Student: An aspartate in an acidic loop stands out at this site, with both VH CDR-H1 and CDR-H3 reaching for it. The target is a phosphotyrosine protein phosphatase I domain-containing protein, and the binder is an antibody Fv, numbered sequentially along each chain.

Target: MRNFLFVCSQNKLRSPTAEQIFADVEGIEVSSAGTNHDAENPLTDELVDWADTIFVMERAHRNKVQRHFRRSLNGKRIVCLEIPDDYDFMQPELVALLKARMARHLPVAPPVG

Starting design: VH: QVQLKQSDAELVKPGASVKISCKASGYTFSEYAIHWVKQKPEQGLDWIGYILLIDDSIKYNEKFKDKVTLTADKSSSTASMHLNSLTSEDSAVYFCKRHSRRNAYWGQGTTLTVSS VL: DILMTQSHKFMSTSVGDRVSITCKASQDVKNLLAWYQQKPGRSPKVLIYSATSRATGVPDRFTGSGSGTDFTLTISNVQSEDLTDYFCQQSLGGRLTFGVGTKLELK

Co-folded model of the target and the binder:
């Protein structure tokens, strides 16, 4: 079981979309947060500690997480998905990009049979 | 610098088929959906559907699914809308558009006139 | 489908006035609403995105407000070039639906 945390600025569009579309993937647990204090679910040390891998949408998010949560990070992997702030919640392009950029990070599906 | 350039106006007879094209430039064509929208004079806009090459998805408004076929060609950066079995109710201006949160990019429109 | 209702198809005004155009969604669309201006024979132009954010190059006299189901476009100090059509668009989940539009006319 791997814990994946998705992070953008406000936790209203990009990171909640990621949380929703990967919620039922076997082998991972997902959550989402925002780097801004007024985000829907602000990032905390507890969430950083909980995560095995942190996925941010832009380089600025990675920099902010590294700056404000350095001790809690304890060398944890941060992956930047490079998804710009140009999409509505659940917009088809955003869903497709998230699936494409997360494909190599997701568990392999069990064989059928 | 994003541009959507649509094909020229069409005058066609009832029962015919037509293809309206939309050539995209100024961005990576395959990374955004192309939506199609119908506008009749003095009326509102009807969303027809979209095509998206990232995941090869096509979505149609149920109202248009038997009338319209959407295709796209990555190598020419061109999306196309095929309308079949044309009637006078299909006479309209058709737009392609690229949707984004902060902006919207529309083609110039293609006028289709179906007349005997 | 999410229905977008604009209560007035026509509104009369004078240059210099303040006018408000309303749009009501049949269900909660969050802030995923845009306002467009369309001049005759032209493609629509976005004025407001995310319900309240002014698009680049749009004059300060255009203001968007509301969220959820009830939205308003306010035009202060109406100019002669503003006497054209306005409509809303919701974008929740990638399916687009549009208000039928409001034509702003000279009184």
């Amino acid at each position: 079981m791997r814990n994946f945390l998705f992070v953008c600025s406000q936790n209203k569009l990009r990171s909640p979309t990621a949380e929703q579309i990967f919620a039922d993937v076997e082998g991972i647990e997902v959550s989402s947060a925002g780097t801004n204090h007024d985000a829907e679910n602000p990032l905390t040390d507890e969430l950083v500690d909980w995560a095995d891998t942190i996925f941010v949408m832009e380089r600025a998010h990675r920099n902010k997480v590294q700056r404000h949560f350095r001790r809690s990070l304890n060398g944890k992997r941060i992956v930047c998905l490079e998804i710009p702030d140009d999409y509505d919640f659940m917009q088809p392009e955003l869903v497709a990009l998230l699936k494409a950029r997360m494909a190599r990070h997701l568990p392999v599906a069990p064989p059928v049979g | 610098q994003v541009q959507l350039k649509q094909s020229d106006a069409e005058l066609v007879k009832p029962g015919a088929s037509v293809k309206i094209s939309c050539k995209a430039s100024g961005y990576t064509f395959s990374e955004y959906a192309i939506h199609w929208v119908k506008q009749k004079p003095e009326q509102g806009l009807d969303w027809i559907g979209y095509i998206l090459l990232i995941d090869d998805s096509i979505k149609y408004n149920e109202k248009f699914k038997d009338k319209v076929t959407l295709t796209a060609d990555k190598s020419s950066s061109t999306a196309s809308m095929h309308l079949n079995s044309l009637t006078s109710e299909d006479s309209a201006v058709y737009f392609c558009k690229r949707h984004s949160r902060r902006n919207a990019y529309w083609g110039q429109g293609t006028t289709l006139t179906v007349s005997s | 489908d999410i229905l977008m209702t604009q209560s007035h198809k026509f509104m009369s005004t004078s240059v210099g006035d303040r006018v408000s155009i309303t749009c009501k969604a049949s269900q909660d669309v969050k802030n995923l609403l845009a306002w467009y201006q369309q001049k005759p024979g032209r493609s629509p132009k976005v004025l407001i995105y995310s319900a309240t954010s002014r698009a680049t190059g749009v004059p300060d006299r255009f203001t968007g407000s509301g969220s959820g189901t009830d939205f308003t476009l306010t035009i202060s100090n109406v100019q002669s070039e503003d006497l054209t059509d306005y409509f809303c668009q919701q974008s929740l989940g990638g399916r687009l639906t549009f208000g039928v539009g409001t034509k702003l006319e000279l009184k």

Tutor: That is target D86, which lies between D85 and Y87, with D88 next and a helix from P92 onward. All structures and binding outcomes here are computational estimates, and none has been measured.

Student: The first candidate changes VH Y to N at position 32, I to V at 54 and R to F at 101. How does it fare?

Tutor: It ranks far worse, and no reliable pose emerges. In the starting design, VH Y32 hydrogen-bonds to target D86, and VH I54 rests on the helix. VH R101 forms a salt bridge with target D85 and lies against L13 and D86 through D88. Losing its charge may hurt, but the mutations cannot be separated.

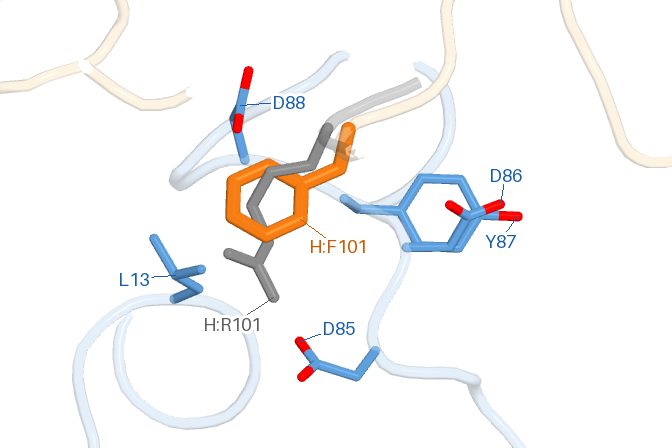
VH R to F at position 101 beside target L13 and D85 through D88, with the old side chain gray, the new one orange and target residues blue. The close-ups each come from a single predicted structure, whose polar contacts are dashed; a bond that most other predictions lack is treated as absent in the text.

Student: What about VH H to P at position 99, in CDR-H3?

Tutor: The ranking is about the same, so the starting sequence remains the working design. Histidine hydrogen-bonds to target D88 and, through its backbone, to Q91, while proline only grazes Q91 and E93. Those bonds seem dispensable.

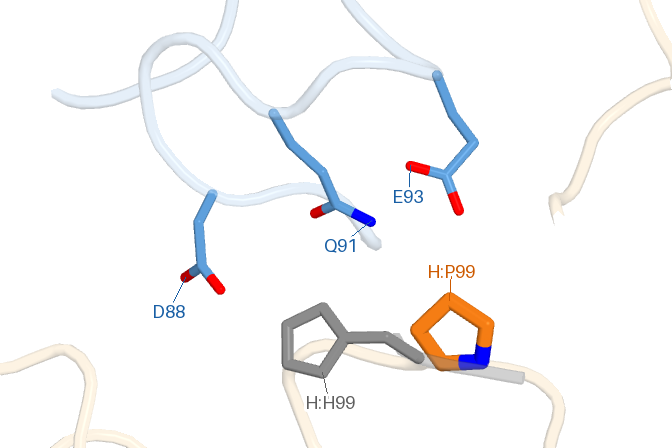
VH H to P at position 99, with target D88, Q91 and E93.

Student: And VH Y to E at position 32, Y to H at 50 and R to Y at 101?

Tutor: These are predicted to destabilize the complex greatly, leaving its arrangement uncertain. VH Y50 originally leans on target P92. The other mutations add a negative charge and remove a positive one beside the acidic loop, which plausibly disfavors docking.

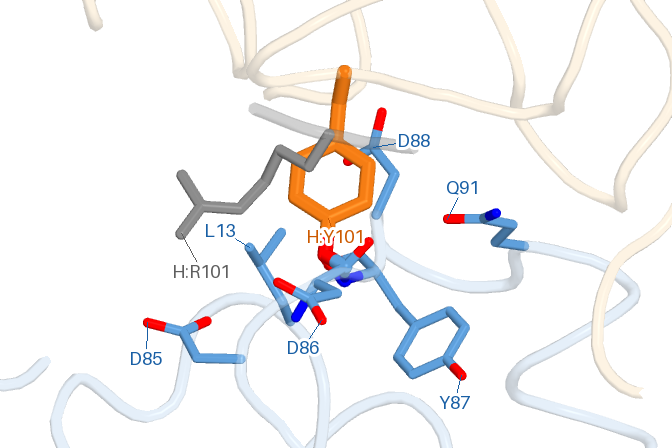
VH R to Y at position 101, with target L13, D85 through D88 and Q91.

Student: Next, VH takes Y to N at position 50, L to T at 52, D to N at 55 and S to Q at 100.

Tutor: That candidate ranks much worse, without a dependable model. The original CDR-H2 residues cover target P92, E93 and A96, and VH S100 hydrogen-bonds to D86. Smaller, polar side chains at 50 and 52 may cover the helix poorly, though no single cause is established.

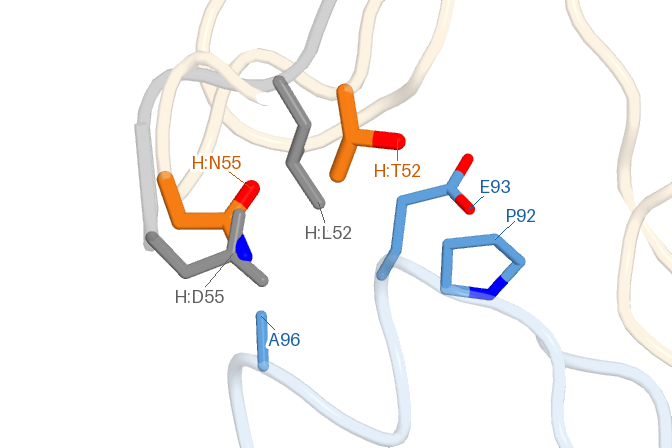
VH L to T at position 52 and D to N at 55, with target P92, E93 and A96.

Student: Suppose we combine VH S to Y at position 100 with VL L to F at 32 and S to H at 91.

Tutor: It ranks worse. VH Y100 and VL H91 keep the hydrogen bonds to target D86 and D88, respectively, and VL 32 shifts from target D88 to L13 and F89. However, VH R98 loses its salt bridge with D86, perhaps crowded by the tyrosine.

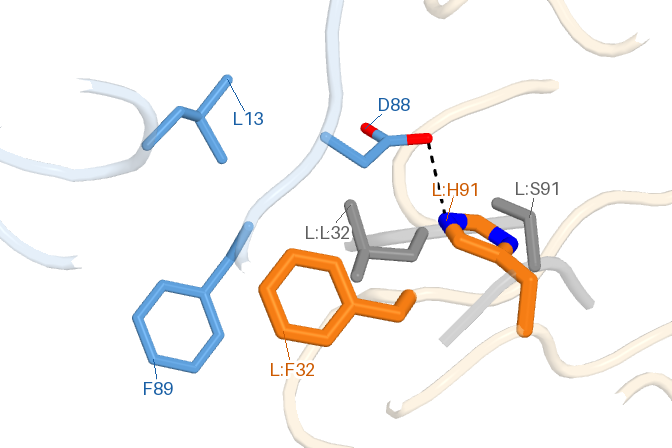
VL L to F at position 32 and S to H at 91, with target L13, D88 and F89.

Student: What happens in VL CDR-L3 with S to H at position 91, G to N at 93 and L to I at 96?

Tutor: The set is predicted to stabilize the complex, and all of it enters the working design. VL H91 bonds to target D88 as serine does, VL N93 merely brushes M90 and P92, and VL 96 makes no lasting contact either way. The contacts don't explain the gain.

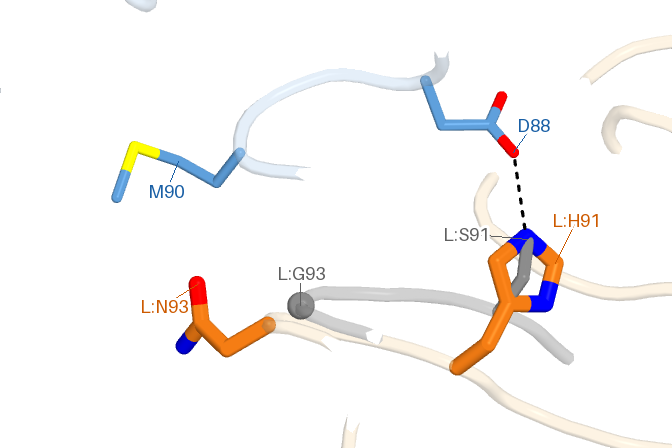
VL G to N at position 93 and S to H at 91, with target D88 and M90.

Student: How about VH Y to K at position 32 alone?

Tutor: Lysine ranks worse. It forms a salt bridge with target D86, but gives up tyrosine's hydrogen bond there and its packing on Y87 and E93. VH H99 also loses its backbone bond to target Q91. I infer that charge cannot replace a ring that both packs and donates a hydrogen bond.

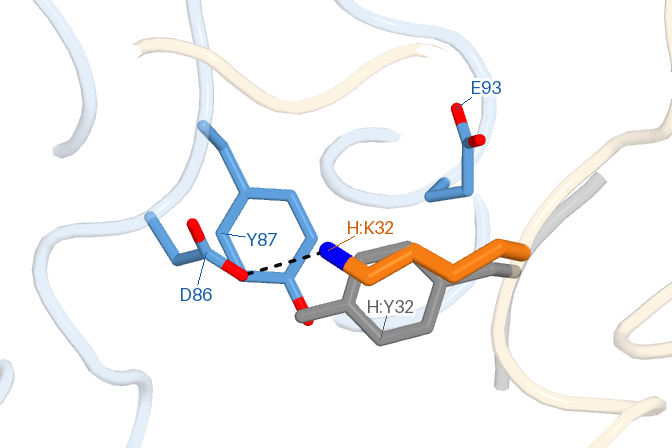
VH Y to K at position 32, with target D86, Y87 and E93.

Student: Then VH Y to L at position 32, I to V at 54 and R to M at 101?

Tutor: A large destabilization is predicted. VH M101 keeps the backbone bond to target D86 and much of arginine's packing, but cannot pair with D85. VH L32 no longer bonds to D86, VH V54 slips off A96, and the salt bridge from VH R98 disappears. Greasy side chains seem a poor answer to these carboxylates.

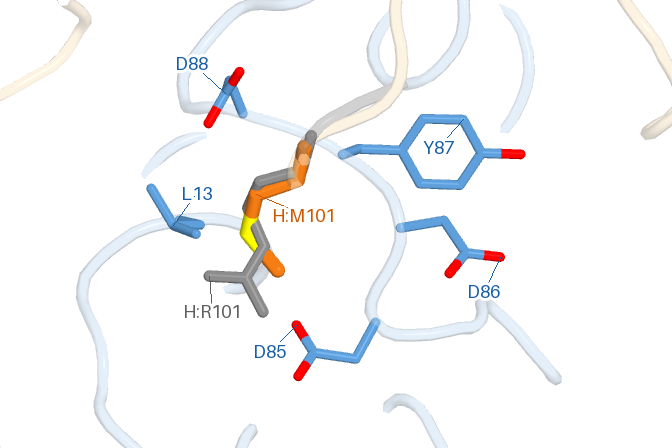
VH R to M at position 101, with target L13 and D85 through D88.

Student: What does VH A to K at position 33 do?

Tutor: It ranks far worse, and the binder cannot be placed with confidence. The alanine's backbone hydrogen-bonds to target E93, so a long side chain may simply lack room, despite its complementary charge.

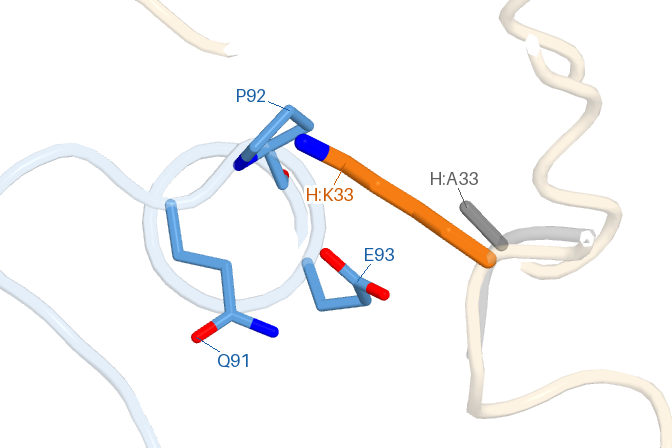
VH A to K at position 33, laid onto the earlier design's pose, with target Q91, P92 and E93.

Student: Now consider VH L to I at position 52, I to V at 54, H to P at 99 and R to K at 102.

Tutor: This ranks better and becomes the working design. VH I52 still covers target P92 and E93, while VH V54 reaches L97 as well as A96. VH K102 keeps the salt bridge to D85 without arginine's backbone bond, and VH P99 again sheds histidine's bonds. VH A33 now packs against E93 instead of bonding to it, and VH Y50 leaves P92. A snugger fit on the helix is possible, but the credit belongs to the set.

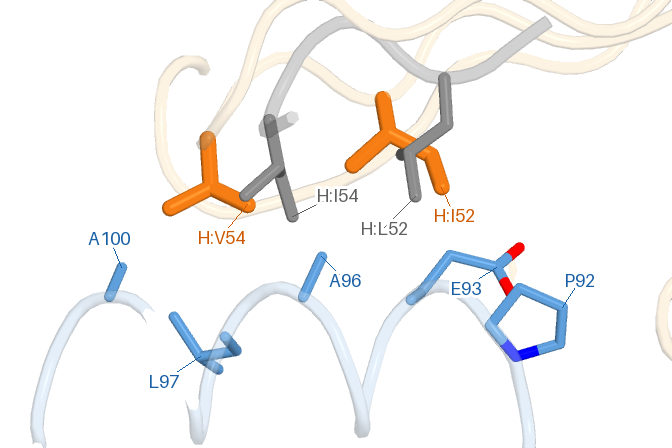
VH I to V at position 54 and L to I at 52, with target P92, E93, A96, L97 and A100.

Student: And VH S to T at position 30, in CDR-H1?

Tutor: Threonine is predicted to stabilize the complex and is carried forward. Serine has no steady contact, and threonine only skims target L97, but neighboring VH E31 gains packing against target P84 and R101. The branched side chain may help position the loop.

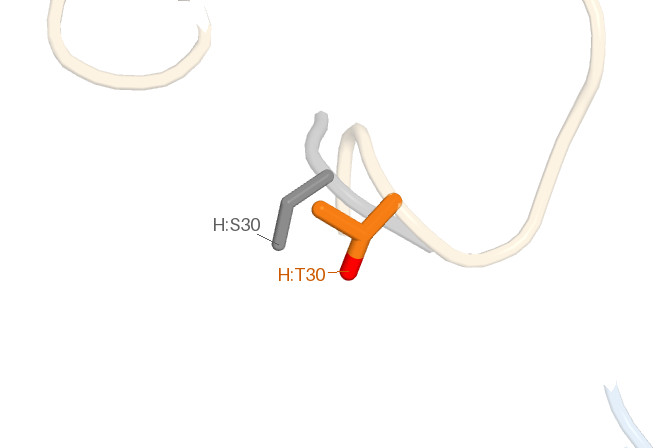
VH S to T at position 30, with no target residue close enough to be drawn.

Student: What of VH Y to H at position 32, D to Q at 55 and R to Q at 101?

Tutor: Together they rank much worse. VH Q101 bonds to target D88 and VH Q55 settles on A96, but arginine's salt bridge to D85 is gone and VH H32 hardly reaches D86 or Y87. VH E31 also loses packing. The new contacts apparently cannot offset these losses.

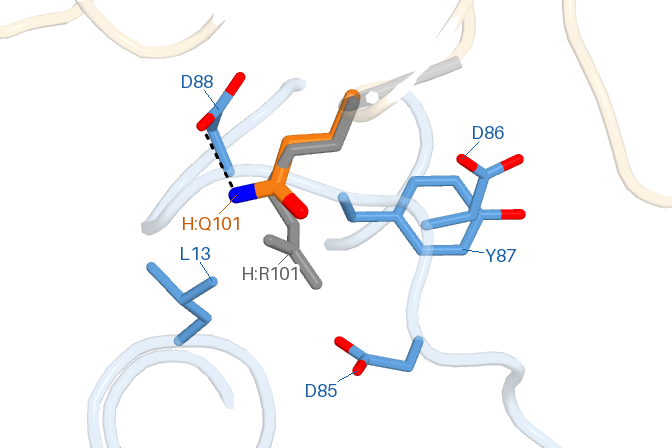
VH R to Q at position 101, with target L13 and D85 through D88.

Student: What about just VH R to G at position 101?

Tutor: Glycine is predicted to destabilize the complex severely. Of this position's contacts, only the backbone-to-backbone bond with target D86 survives, and VH K102 pairing with D85 does not rescue it. This isolates the arginine, whose combination of length, charge and hydrogen bonding probably anchors the loop.

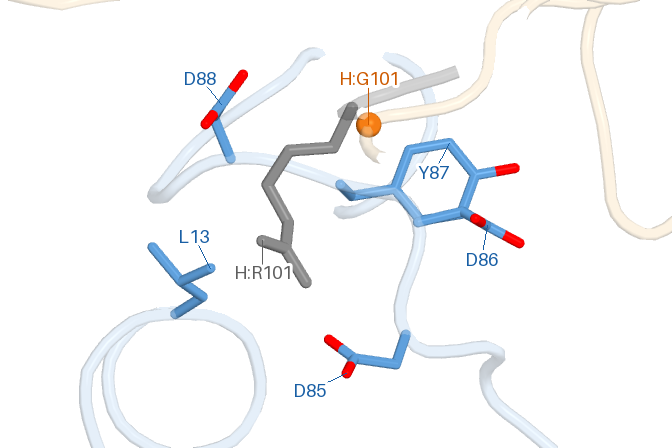
VH R to G at position 101, with target L13 and D85 through D88.

Student: Take VH E to Y at position 31, Y to H at 32 and S to A at 100.

Tutor: The candidate ranks far worse. VH Y31 still lies against target P84 and R101, but lacks glutamate's salt bridge to that arginine. VH H32 and A100 both give up hydrogen bonds to target D86. Those polar losses are the likely cost.

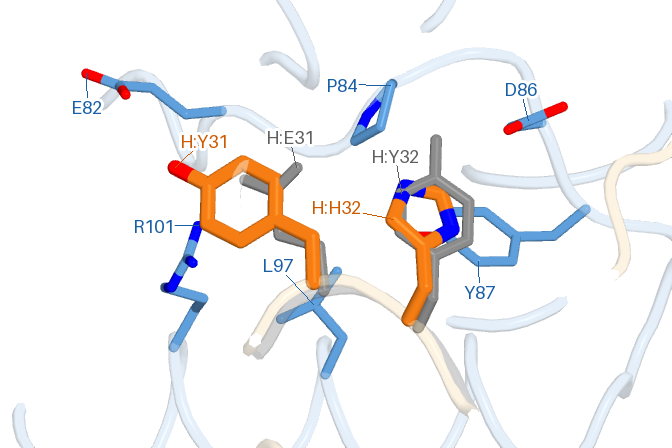
VH E to Y at position 31 and Y to H at 32, with target E82, P84, D86, Y87, L97 and R101.

Student: How do VH I to Y at position 52, P to I at 99, R to Y at 101 and K to T at 102 compare?

Tutor: They rank much worse, and no trustworthy pose is found. Two positive charges leave CDR-H3, and a bulky ring replaces the isoleucine against target P92 and E93. Either could contribute.

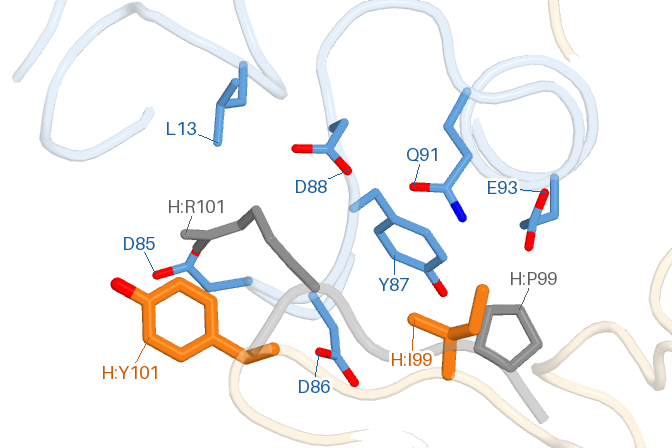
VH R to Y at position 101 and P to I at 99, laid onto the earlier design's pose, with target L13, D85 through D88, Q91 and E93.

Student: And VH Y to F at position 32, I to S at 52 and R to E at 101, with VL H to S at 91?

Tutor: The prediction is strong destabilization, with no convincing docked structure. Phenylalanine lacks the hydroxyl that meets target D86, serine at VH 52 offers the helix less surface, and glutamate probably repels the aspartates. Serine at VL 91 bonds to target D88 in the starting design, so it is a less obvious suspect.

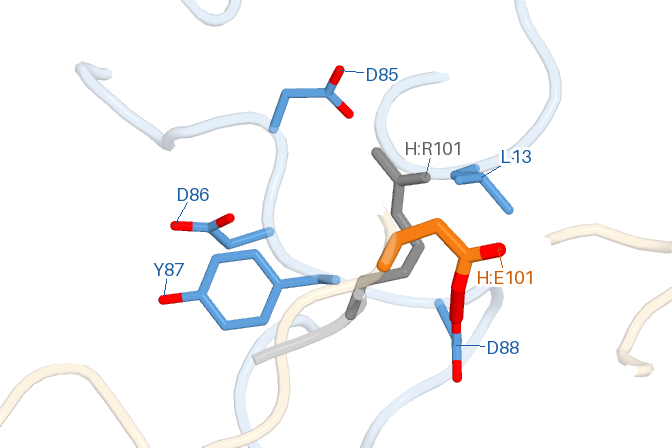
VH R to E at position 101, with target L13 and D85 through D88.

Student: Which design comes out best overall?

Tutor: The working design that gains threonine at VH 30. It also carries VH I52, V54, P99 and K102, and VL H91, N93 and I96. It ranks far better than the start, with a confidently predicted interface.

Final design: VH: QVQLKQSDAELVKPGASVKISCKASGYTFTEYAIHWVKQKPEQGLDWIGYIILVDDSIKYNEKFKDKVTLTADKSSSTASMHLNSLTSEDSAVYFCKRPSRKNAYWGQGTTLTVSS VL: DILMTQSHKFMSTSVGDRVSITCKASQDVKNLLAWYQQKPGRSPKVLIYSATSRATGVPDRFTGSGSGTDFTLTISNVQSEDLTDYFCQQHLNGRITFGVGTKLELK

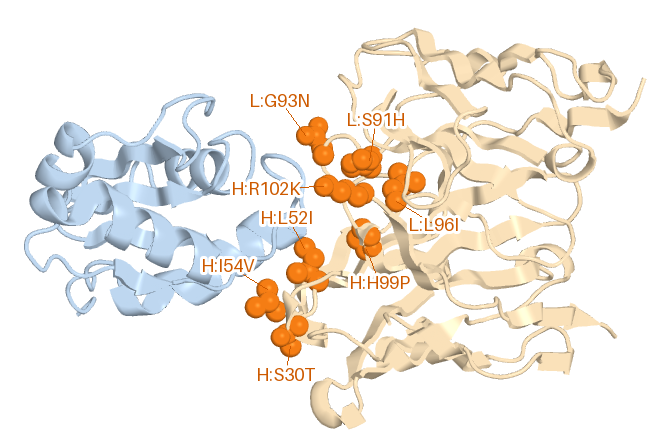
The final complex, with the target pale blue, the binder pale orange and side chains that differ from the start as orange spheres.

Student: So what does this target want from a binder?

Tutor: The predictions favor arginine at VH 101, stretched along the acidic loop and paired with target D85. They favor surrounding target D86 with VH Y32, R98 and S100, and offering D88 a hydrogen-bonding partner at VL 91. At the helix, they favor branched hydrophobic residues at VH 52 and 54, and VH E31 opposite target R101, with threonine at VH 30. They argue against replacing VH R101 or Y32, or lengthening VH A33. Adding positive charge is not enough, since lysine ranks worse at both VH 32 and 33.